# Fitting a helical minibinder to an SRPBCC family protein

A protein surface that mixes exposed tryptophans and aliphatic side chains with charged groups poses a chemical problem: a binder must cover the greasy parts while leaving nearby polar groups with either water or a partner. The target here, an SRPBCC family protein from unclassified Caldilineaceae, presented such a surface.

Target sequence, possibly one domain of the protein: MQASASTFIQASRNRAWSVFTDTSAWPAWYDGIRHAAWVEGKPWADGSMLRLDSRWGVLLACVRLAAEPSMAVIEVRIWSSTAVLVFEVEDSVGGCQAKVRETWHGPAAWLGPITHPARTEKLTRAMAAFRHCAEAL

Starting binder, 82 residues: MDEFEKLVKEFGEDLFYFAFELEKYVRQGDVEGLKKQRDRIKELYELAKEEGKDKEYVNNILQAYENMSELIEKVEKRNAKN

The two are predicted to dock like this:
Amino acid sequence: MQASASTFIQASRNRAWSVFTDTSAWPAWYDGIRHAAWVEGKPWADGSMLRLDSRWGVLLACVRLAAEPSMAVIEVRIWSSTAVLVFEVEDSVGGCQAKVRETWHGPAAWLGPITHPARTEKLTRAMAAFRHCAEAL
Amino acid sequence: MDEFEKLVKEFGEDLFYFAFELEKYVRQGDVEGLKKQRDRIKELYELAKEEGKDKEYVNNILQAYENMSELIEKVEKRNAKN
């Protein structure tokens, strides 16, 4: 199951990237995340691990790729389920275009056709809040 | 919010929560917990039929029910060996 959302941001690509990569700010724009801390490796290096305290439980996120200032790939594994999140940002006239894509595999994806609209709406709300954070001076 | 939309929201809003519950029940060998989740999927199936959802939508829910049944059988067999 795959869901995505995008937004135009009236700020530089580098500004959007710095907001995304500041994991201490994630609770401000991603609903459900309470706290984030690096627990293994250099922040944003390949294979580095981020612990997320969330309303659902503790998540361990692994950085698969961080190509500053354009693209980050994060993987979360819960037993045999995986979520792969791809964050991308491109220059655009007057600012930048940011996109998030979330791909689910395994048992968590079994109800994907049912849950896709709700997941898309959640990502859309998250990207709107992210835009607000990135446009704040 | 009607009963169908409430149940869809419970599954869809927090896919992480569903994944965590499955991991917990499998790790603990908690067949009753897995059966309760399968019952919630069955309820979703019945409500989707009542809502007049198309056949592919309804069949996807049925497939999720079958996947849960297969998982439950595996955990039951594992428990019996221990």
């Amino acid at each position: 199951m795959q869901a995505s959302a995008s937004t135009f941001i009236q700020a530089s690509r580098n500004r959007a990237w710095s907001v995304f990569t500041d994991t201490s700010a994630w609770p401000a724009w991603y609903d459900g995340i309470r706290h984030a801390a690096w627990v293994e490796g250099k922040p944003w290096a390949d294979g580095s691990m981020l612990r997320l305290d969330s309303r659902w439980g503790v998540l361990l996120a692994c950085v698969r790729l961080a190509a500053e200032p354009s693209m980050a790939v994060i993987e979360v594994r819960i037993w045999s389920s995986t979520a792969v999140l791809v964050f991308e940002v491109e220059d655009s006239v007057g600012g930048c275009q940011a996109k998030v894509r979330e791909t689910w595999h395994g048992p968590a994806a079994w109800l994907g056709p049912i849950t896709h609209p709700a997941r898309t709406e959640k990502l859309t709300r998250a990207m709107a809040a992210f835009r607000h954070c990135a446009e704040a001076l | 919010m009607d009963e169908f939309e409430k149940l869809v929201k419970e599954f869809g809003e927090d896919l992480f929560y569903f994944a965590f519950e499955l991991e917990k029940y499998v790790r603990q060998g908690d067949v009753e917990g897995l059966k309760k989740q399968r019952d919630r999927i069955k309820e979703l199936y019945e409500l989707a039929k009542e809502e007049g959802k198309d056949k592919e939508y309804v069949n996807n829910i049925l497939q999720a029910y079958e996947n849960m049944s297969e998982l439950i059988e595996k955990v039951e067999k594992r428990n019996a060996k221990n």

All structures and outcomes were computed, and none was confirmed by experiment. Each step applied one or more mutations to the current lead, meaning the best design up to that point.

## Helix 1 and the target's aromatic surface

Step 1 combined F11W and A19Y in binder helix 1 with A64V in helix 3. When these were applied, binding was predicted to weaken greatly. Originally F11 had rested on target L111, A19 on target I78, and A64 on target W110 and L111. The mutant could not be placed reliably on the target. All three replacements added bulk, so crowding was plausible, but none could be blamed alone.

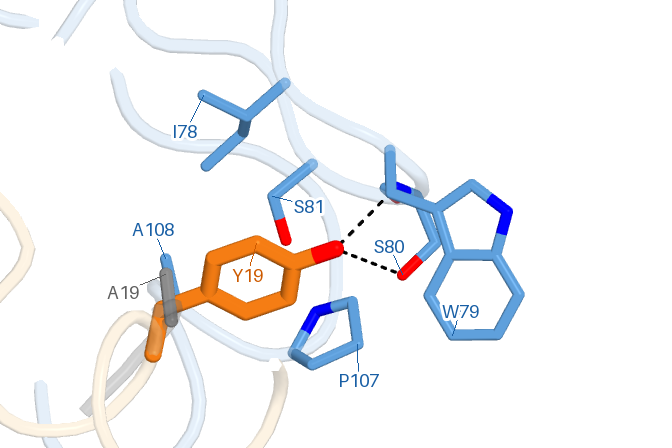
A19Y near target I78, W79 and P107, with the old side chain in gray, the new one in orange and target residues in blue. Dashes in these pictures mark polar contacts in a single prediction; the description keeps to bonds found in a majority of the models.

Carrying L22N in helix 1, the binder of step 2 was predicted to bind far worse than the current lead. L22 had only grazed target P107, yet the mutant had no dependable binding position. So small a contact did not explain the loss, although asparagine's low helix propensity may have contributed.

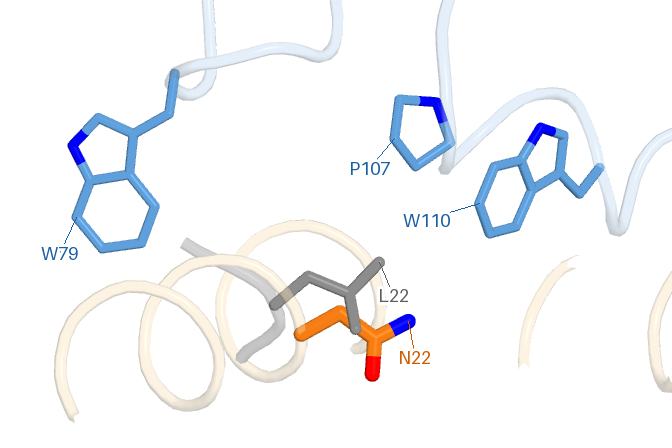
L22N beside target W79, P107 and W110.

Step 3 introduced Y17Q in helix 1, and what followed was tighter predicted binding. Glutamine lay against target W56 as tyrosine had, and binder L15 gained contact with target R119. An aromatic ring was apparently unnecessary here, and a slimmer side chain may have let the helix settle better. This design became the current lead.

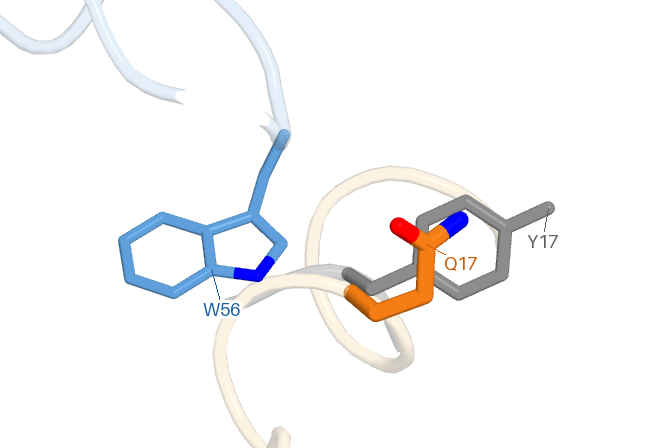
Y17Q beside target W56.

When E13R, F20H and L22A were applied to helix 1 in step 4, predicted binding weakened sharply, and they were discarded. The binder shifted on the target. F20 had covered target W56, G57, L59 and I78, whereas H20 lay against target W79 and S80, hydrogen-bonding to the serine. Position 13 moved its backbone hydrogen bond from target R119 to W56, A22 met target W110, and binder D14 lost its bonds to target R55 and W56. Polar histidine may have suited the greasy patch poorly, though its effect was not isolated.

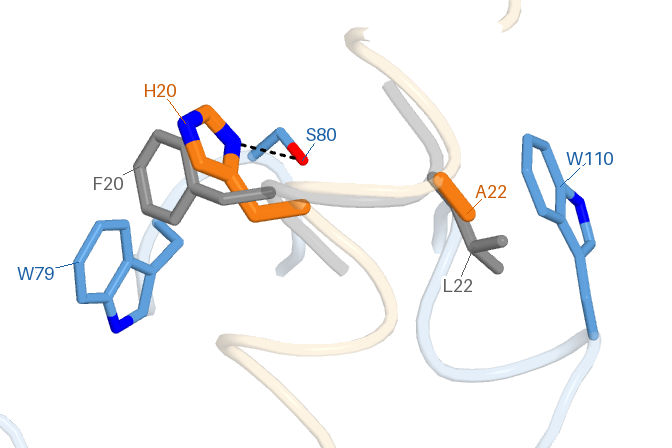
F20H and L22A with target W79, S80 and W110, the old binder overlaid on the new pose.

## The target's L111 and I114 surface and the binder's periphery

With L44G in helix 2, the binder of step 5 was expected to bind worse than the current lead, which was retained. Leucine had touched target L111 and I114, while glycine made no lasting contact. Helix 1 gained some packing there, but binder D14 again lost its bonds to target R55 and W56. Glycine probably left a gap and made helix 2 more flexible.

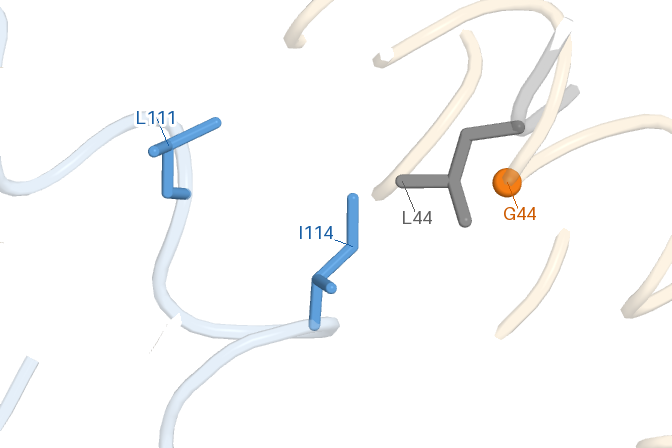
L44G near target L111 and I114.

Step 6 introduced L15V in helix 1 with I61L and A64R in helix 3, giving much looser predicted binding. Position 15 kept target W104 and R119 but exchanged T115 for M1 and A108, and position 61 moved from target I114 to P113. R64 hydrogen-bonded to the backbone of target W110 but lost alanine's contact with target L111. The new contacts apparently failed to offset the disturbed hydrophobic fit, and the set was dropped.

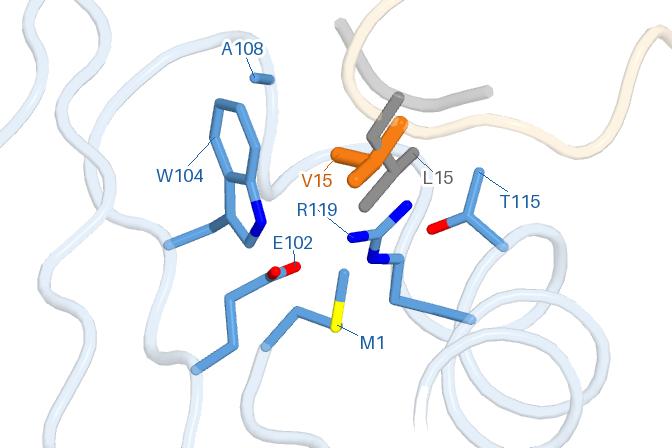
L15V among target M1, W104, A108, T115 and R119.

When E23N, L44V and Y57I, one in each helix, were applied in step 7, modelled binding weakened, so none was kept. N23 still lay on target W79, but V44 and I57 only brushed target I114, against which their larger predecessors had rested. Binder Q17 also lost target W56. Shorter reach was a reasonable explanation for the combined result.

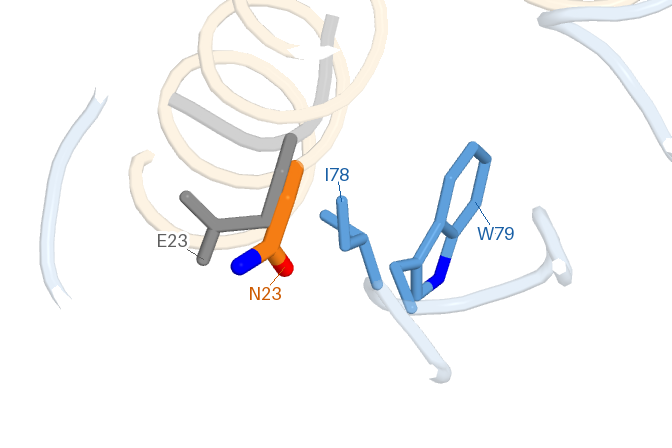
E23N beside target I78 and W79.

Carrying N82Q at its C-terminus, the binder of step 8 was predicted to bind much like the current lead. Neither amide made steady contact with the target, and the mutation was not adopted.

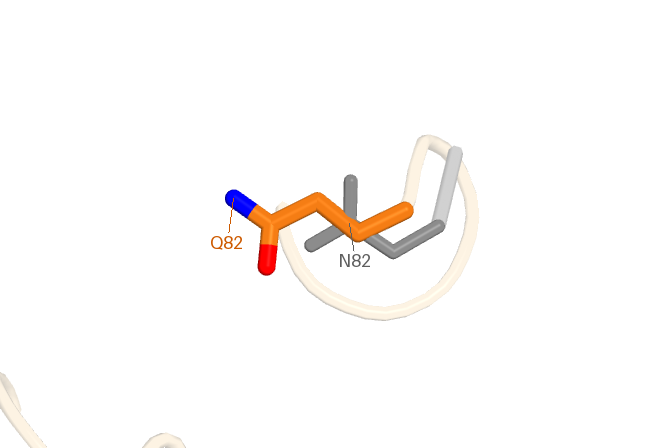
N82Q, with no target residue near enough to draw.

Step 9 introduced G12D and E23N in helix 1 with N60E in helix 3, and predicted binding became much looser. G12 had skimmed target T115, A118 and R119. Aspartate pressed against target I114, T115 and A118 and hydrogen-bonded to the T115 backbone, while binder E13 lost its backbone hydrogen bond to target R119. Positions 23 and 60 kept their target partners, W79 and P113. Forcing a carboxylate into a close, largely nonpolar space may have been costly, but G12D was not tested alone. The current lead stood.

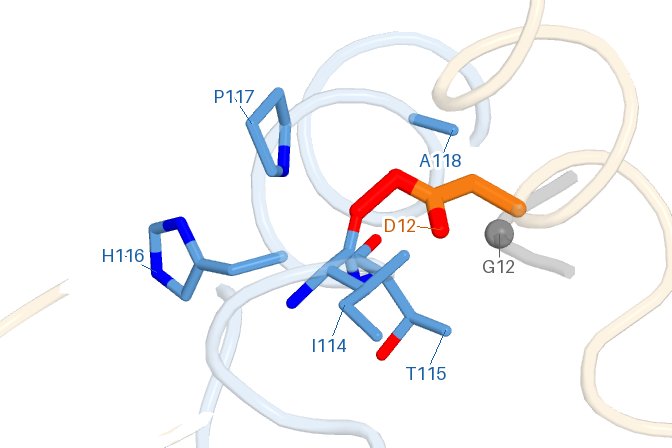
G12D against target I114, T115 and A118.

When V58I was applied to binder helix 3 in step 10, predicted binding persisted about unchanged. Neither side chain steadily engaged the target, and valine stayed.

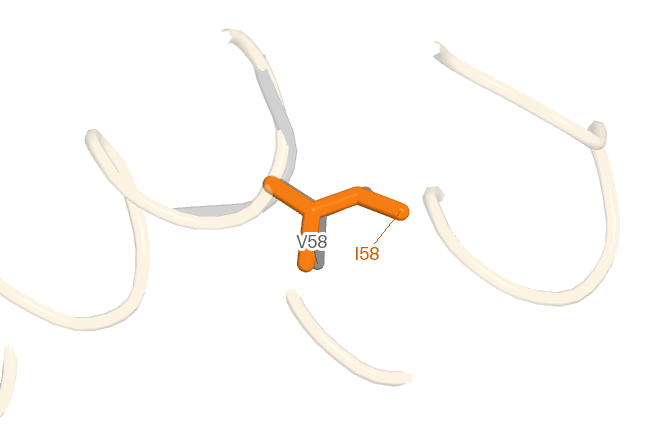
V58I, with no target residue close enough to show.

## Helix 1 along the target's R55 and W56 loop

Carrying D14V in helix 1, the binder of step 11 was predicted to bind far worse than the current lead. Aspartate had formed salt bridges with target R55 and K122 and a hydrogen bond with target W56. Valine, whose side chain can form neither, merely grazed W56, and binder E13 lost its backbone hydrogen bond to target R119. The position appeared to need a polar group, and valine was rejected.

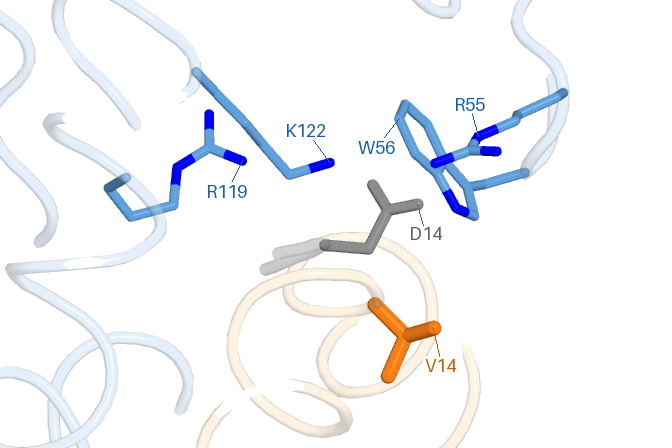
D14V among target R55, W56, R119 and K122.

Step 12 introduced D14N and E23Q in helix 1 with N60Y in helix 3, and the result was tighter predicted binding. N14 gave up the salt bridges but kept the hydrogen bond to target W56. Q23 stayed on target W79, added a hydrogen bond to its backbone and reached target I78; an amide can donate such a bond, which a carboxylate cannot. Y60 lay on target P113 as asparagine had, offering the aromatic face that proline rings often favor. Binder F16 also gained target V76. All three mutations entered the current lead, though this step could not divide the credit.

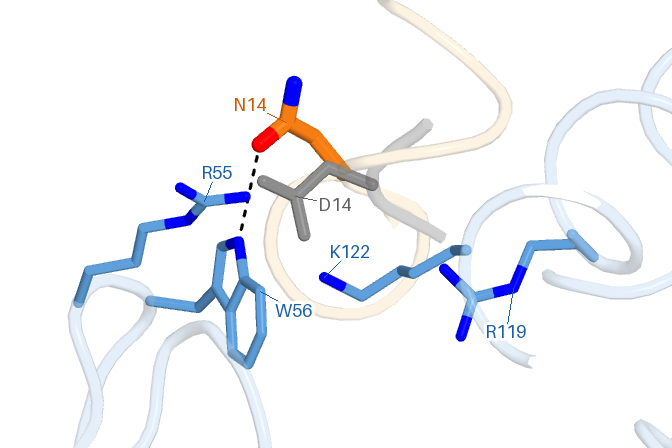
D14N among target R55, W56, R119 and K122.

When the reversal N14D was applied in step 13, predicted binding weakened, and asparagine was retained. Aspartate recovered the salt bridge with target R55 but lacked the hydrogen bond to W56. Binder F16 lost target V76 and A83, and binder E13 came close to the like charge of target E121. This step isolated the benefit of N14. Read alongside the valine result, it suggested that a neutral hydrogen-bonding group suited this position better than either a charge or a hydrocarbon.

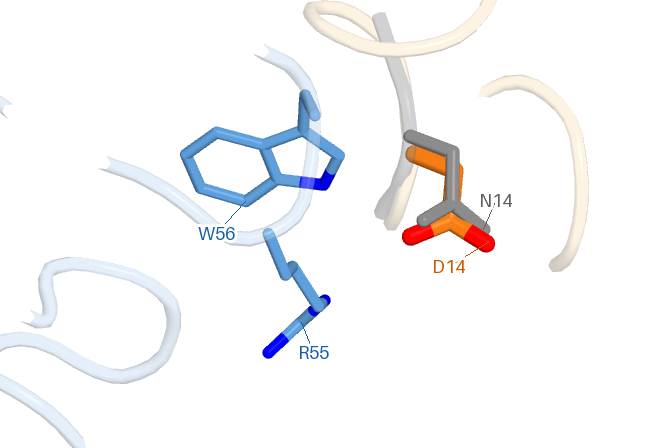
N14D beside target R55 and W56.

With F20L in helix 1, the binder of step 14 was expected to bind better than the current lead, and replaced it. Leucine covered the same target residues as phenylalanine, namely W56, G57, L59 and I78, while binder L44 lost contact with target L111. The contacts did not explain the gain, although leucine may have matched the shape of the patch more comfortably.

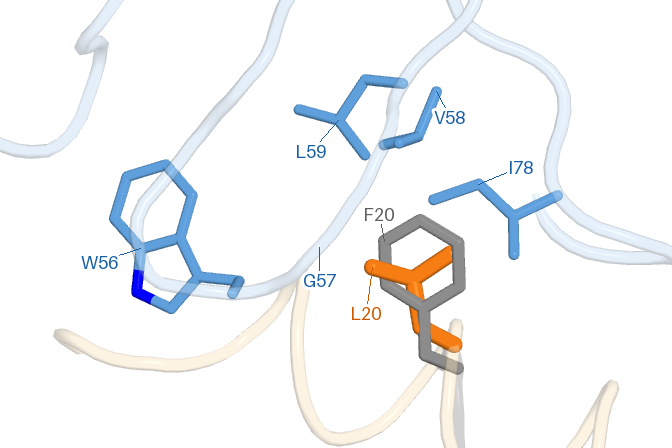
F20L against target W56, G57, V58, L59 and I78.

## The target's W79 edge and the binder's outer surface

Step 15 introduced V26S and R27Q in helix 1 with K49V in helix 2, and predicted binding held steady. Serine kept valine's contact with target W79, Q27 newly brushed that residue, and position 49 stayed off the interface. A salt bridge appeared between binder K9 and target E121 without evident net benefit. The mutations were not kept.

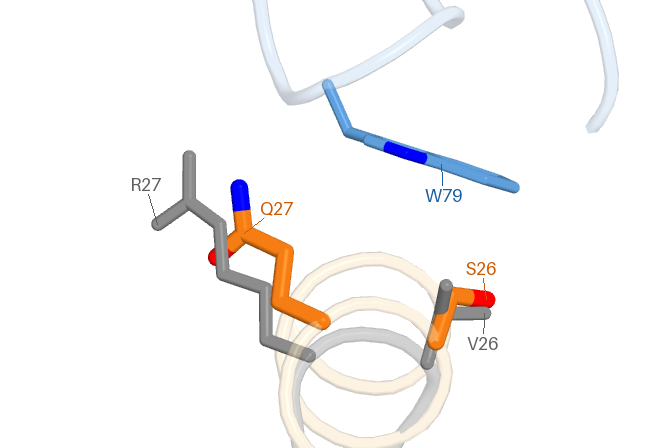
V26S and R27Q beside target W79.

When R27Q was applied alone in step 16, modelled binding remained about the same, and arginine stayed. Neither residue held a stable target contact, suggesting that this charge mattered little.

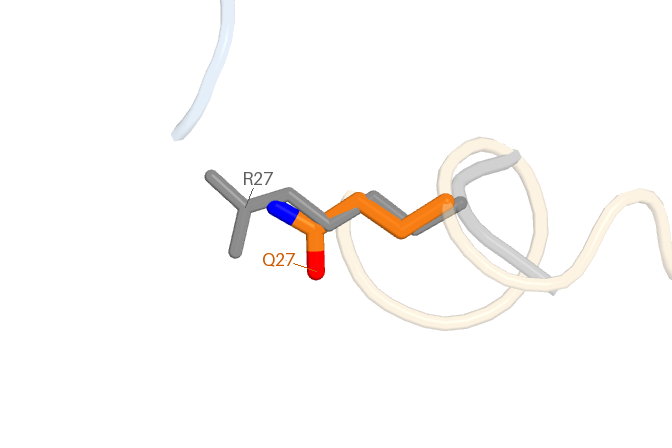
R27Q, with no target residue within drawing distance.

Carrying V26S in helix 1, K55P in helix 3 and N82Q at the terminus, the binder of step 17 was predicted to bind like the current lead, which was kept. S26 again touched target W79, while binder positions 55 and 82 had no regular target partner before or after. Position 26 thus seemed tolerant of a small polar residue.

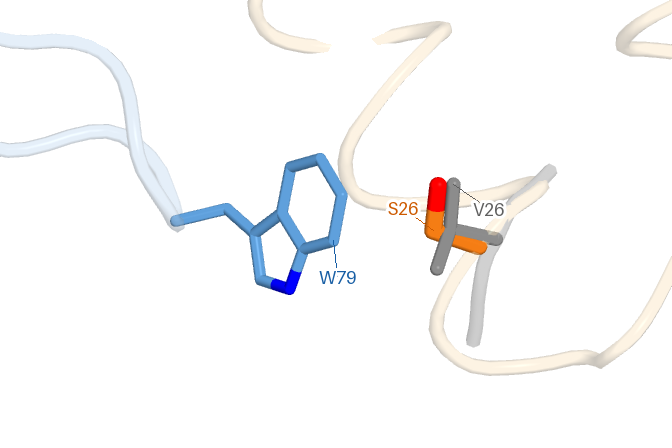
V26S beside target W79.

Step 18 introduced E70K in helix 3, and predicted binding stayed level. Neither side chain consistently reached the target, which probably explained why reversing the charge did so little. Glutamate was retained.

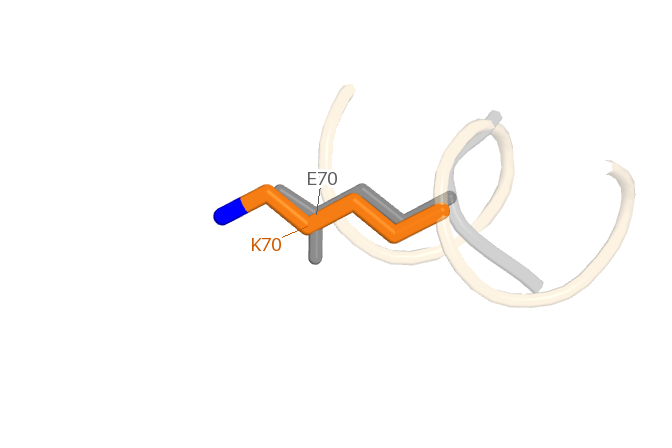
E70K, with no target residue near enough to appear.

## The whole interface

The best design was that of step 14, carrying D14N, Y17Q, F20L, E23Q and N60Y. It was predicted to bind far better than the starting binder, and its interface was modelled with confidence.

Final sequence: MDEFEKLVKEFGENLFQFALELQKYVRQGDVEGLKKQRDRIKELYELAKEEGKDKEYVNYILQAYENMSELIEKVEKRNAKN

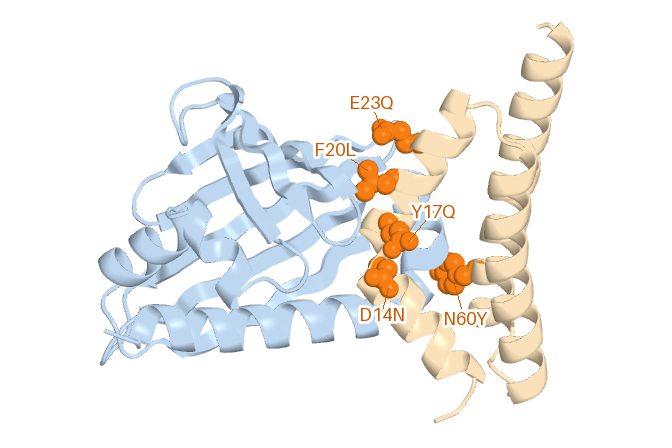
The whole final complex, with the target in pale blue, the binder in pale orange and side chains that differ from the start as orange spheres.

The predictions favored a binder with a hydrophobic stripe along helix 1. At its center, F16 contacted target W56, L59, V76, I78, A83 and W104, although no substitute for it was tried. Beside it, L15 lay on target W104, A108 and R119, A19 met target I78, and leucine was preferred to phenylalanine at position 20. Binder V8, F11, I41, Y57, Y60, I61, A64 and M68 extended the largely nonpolar cover over target W110, L111, P113 and I114.

Along the stripe's border, the predictions favored neutral amides: N14 and Q17 against target W56 and, on the evidence of a combined step only, Q23 at the backbone of target W79. They argued against valine at binder position 14, asparagine at 22 and glycine at 44. Less certainly, because the mutations came in groups, they disfavored enlarging binder G12, A19 or A64, shortening L15 or Y57, and placing histidine at 20. Mutations away from the interface brought no predicted gain. Overall, the predictions favored closely fitted hydrophobic side chains, small residues where the chains approached each other, and uncharged polar groups beside the target's loop tryptophans.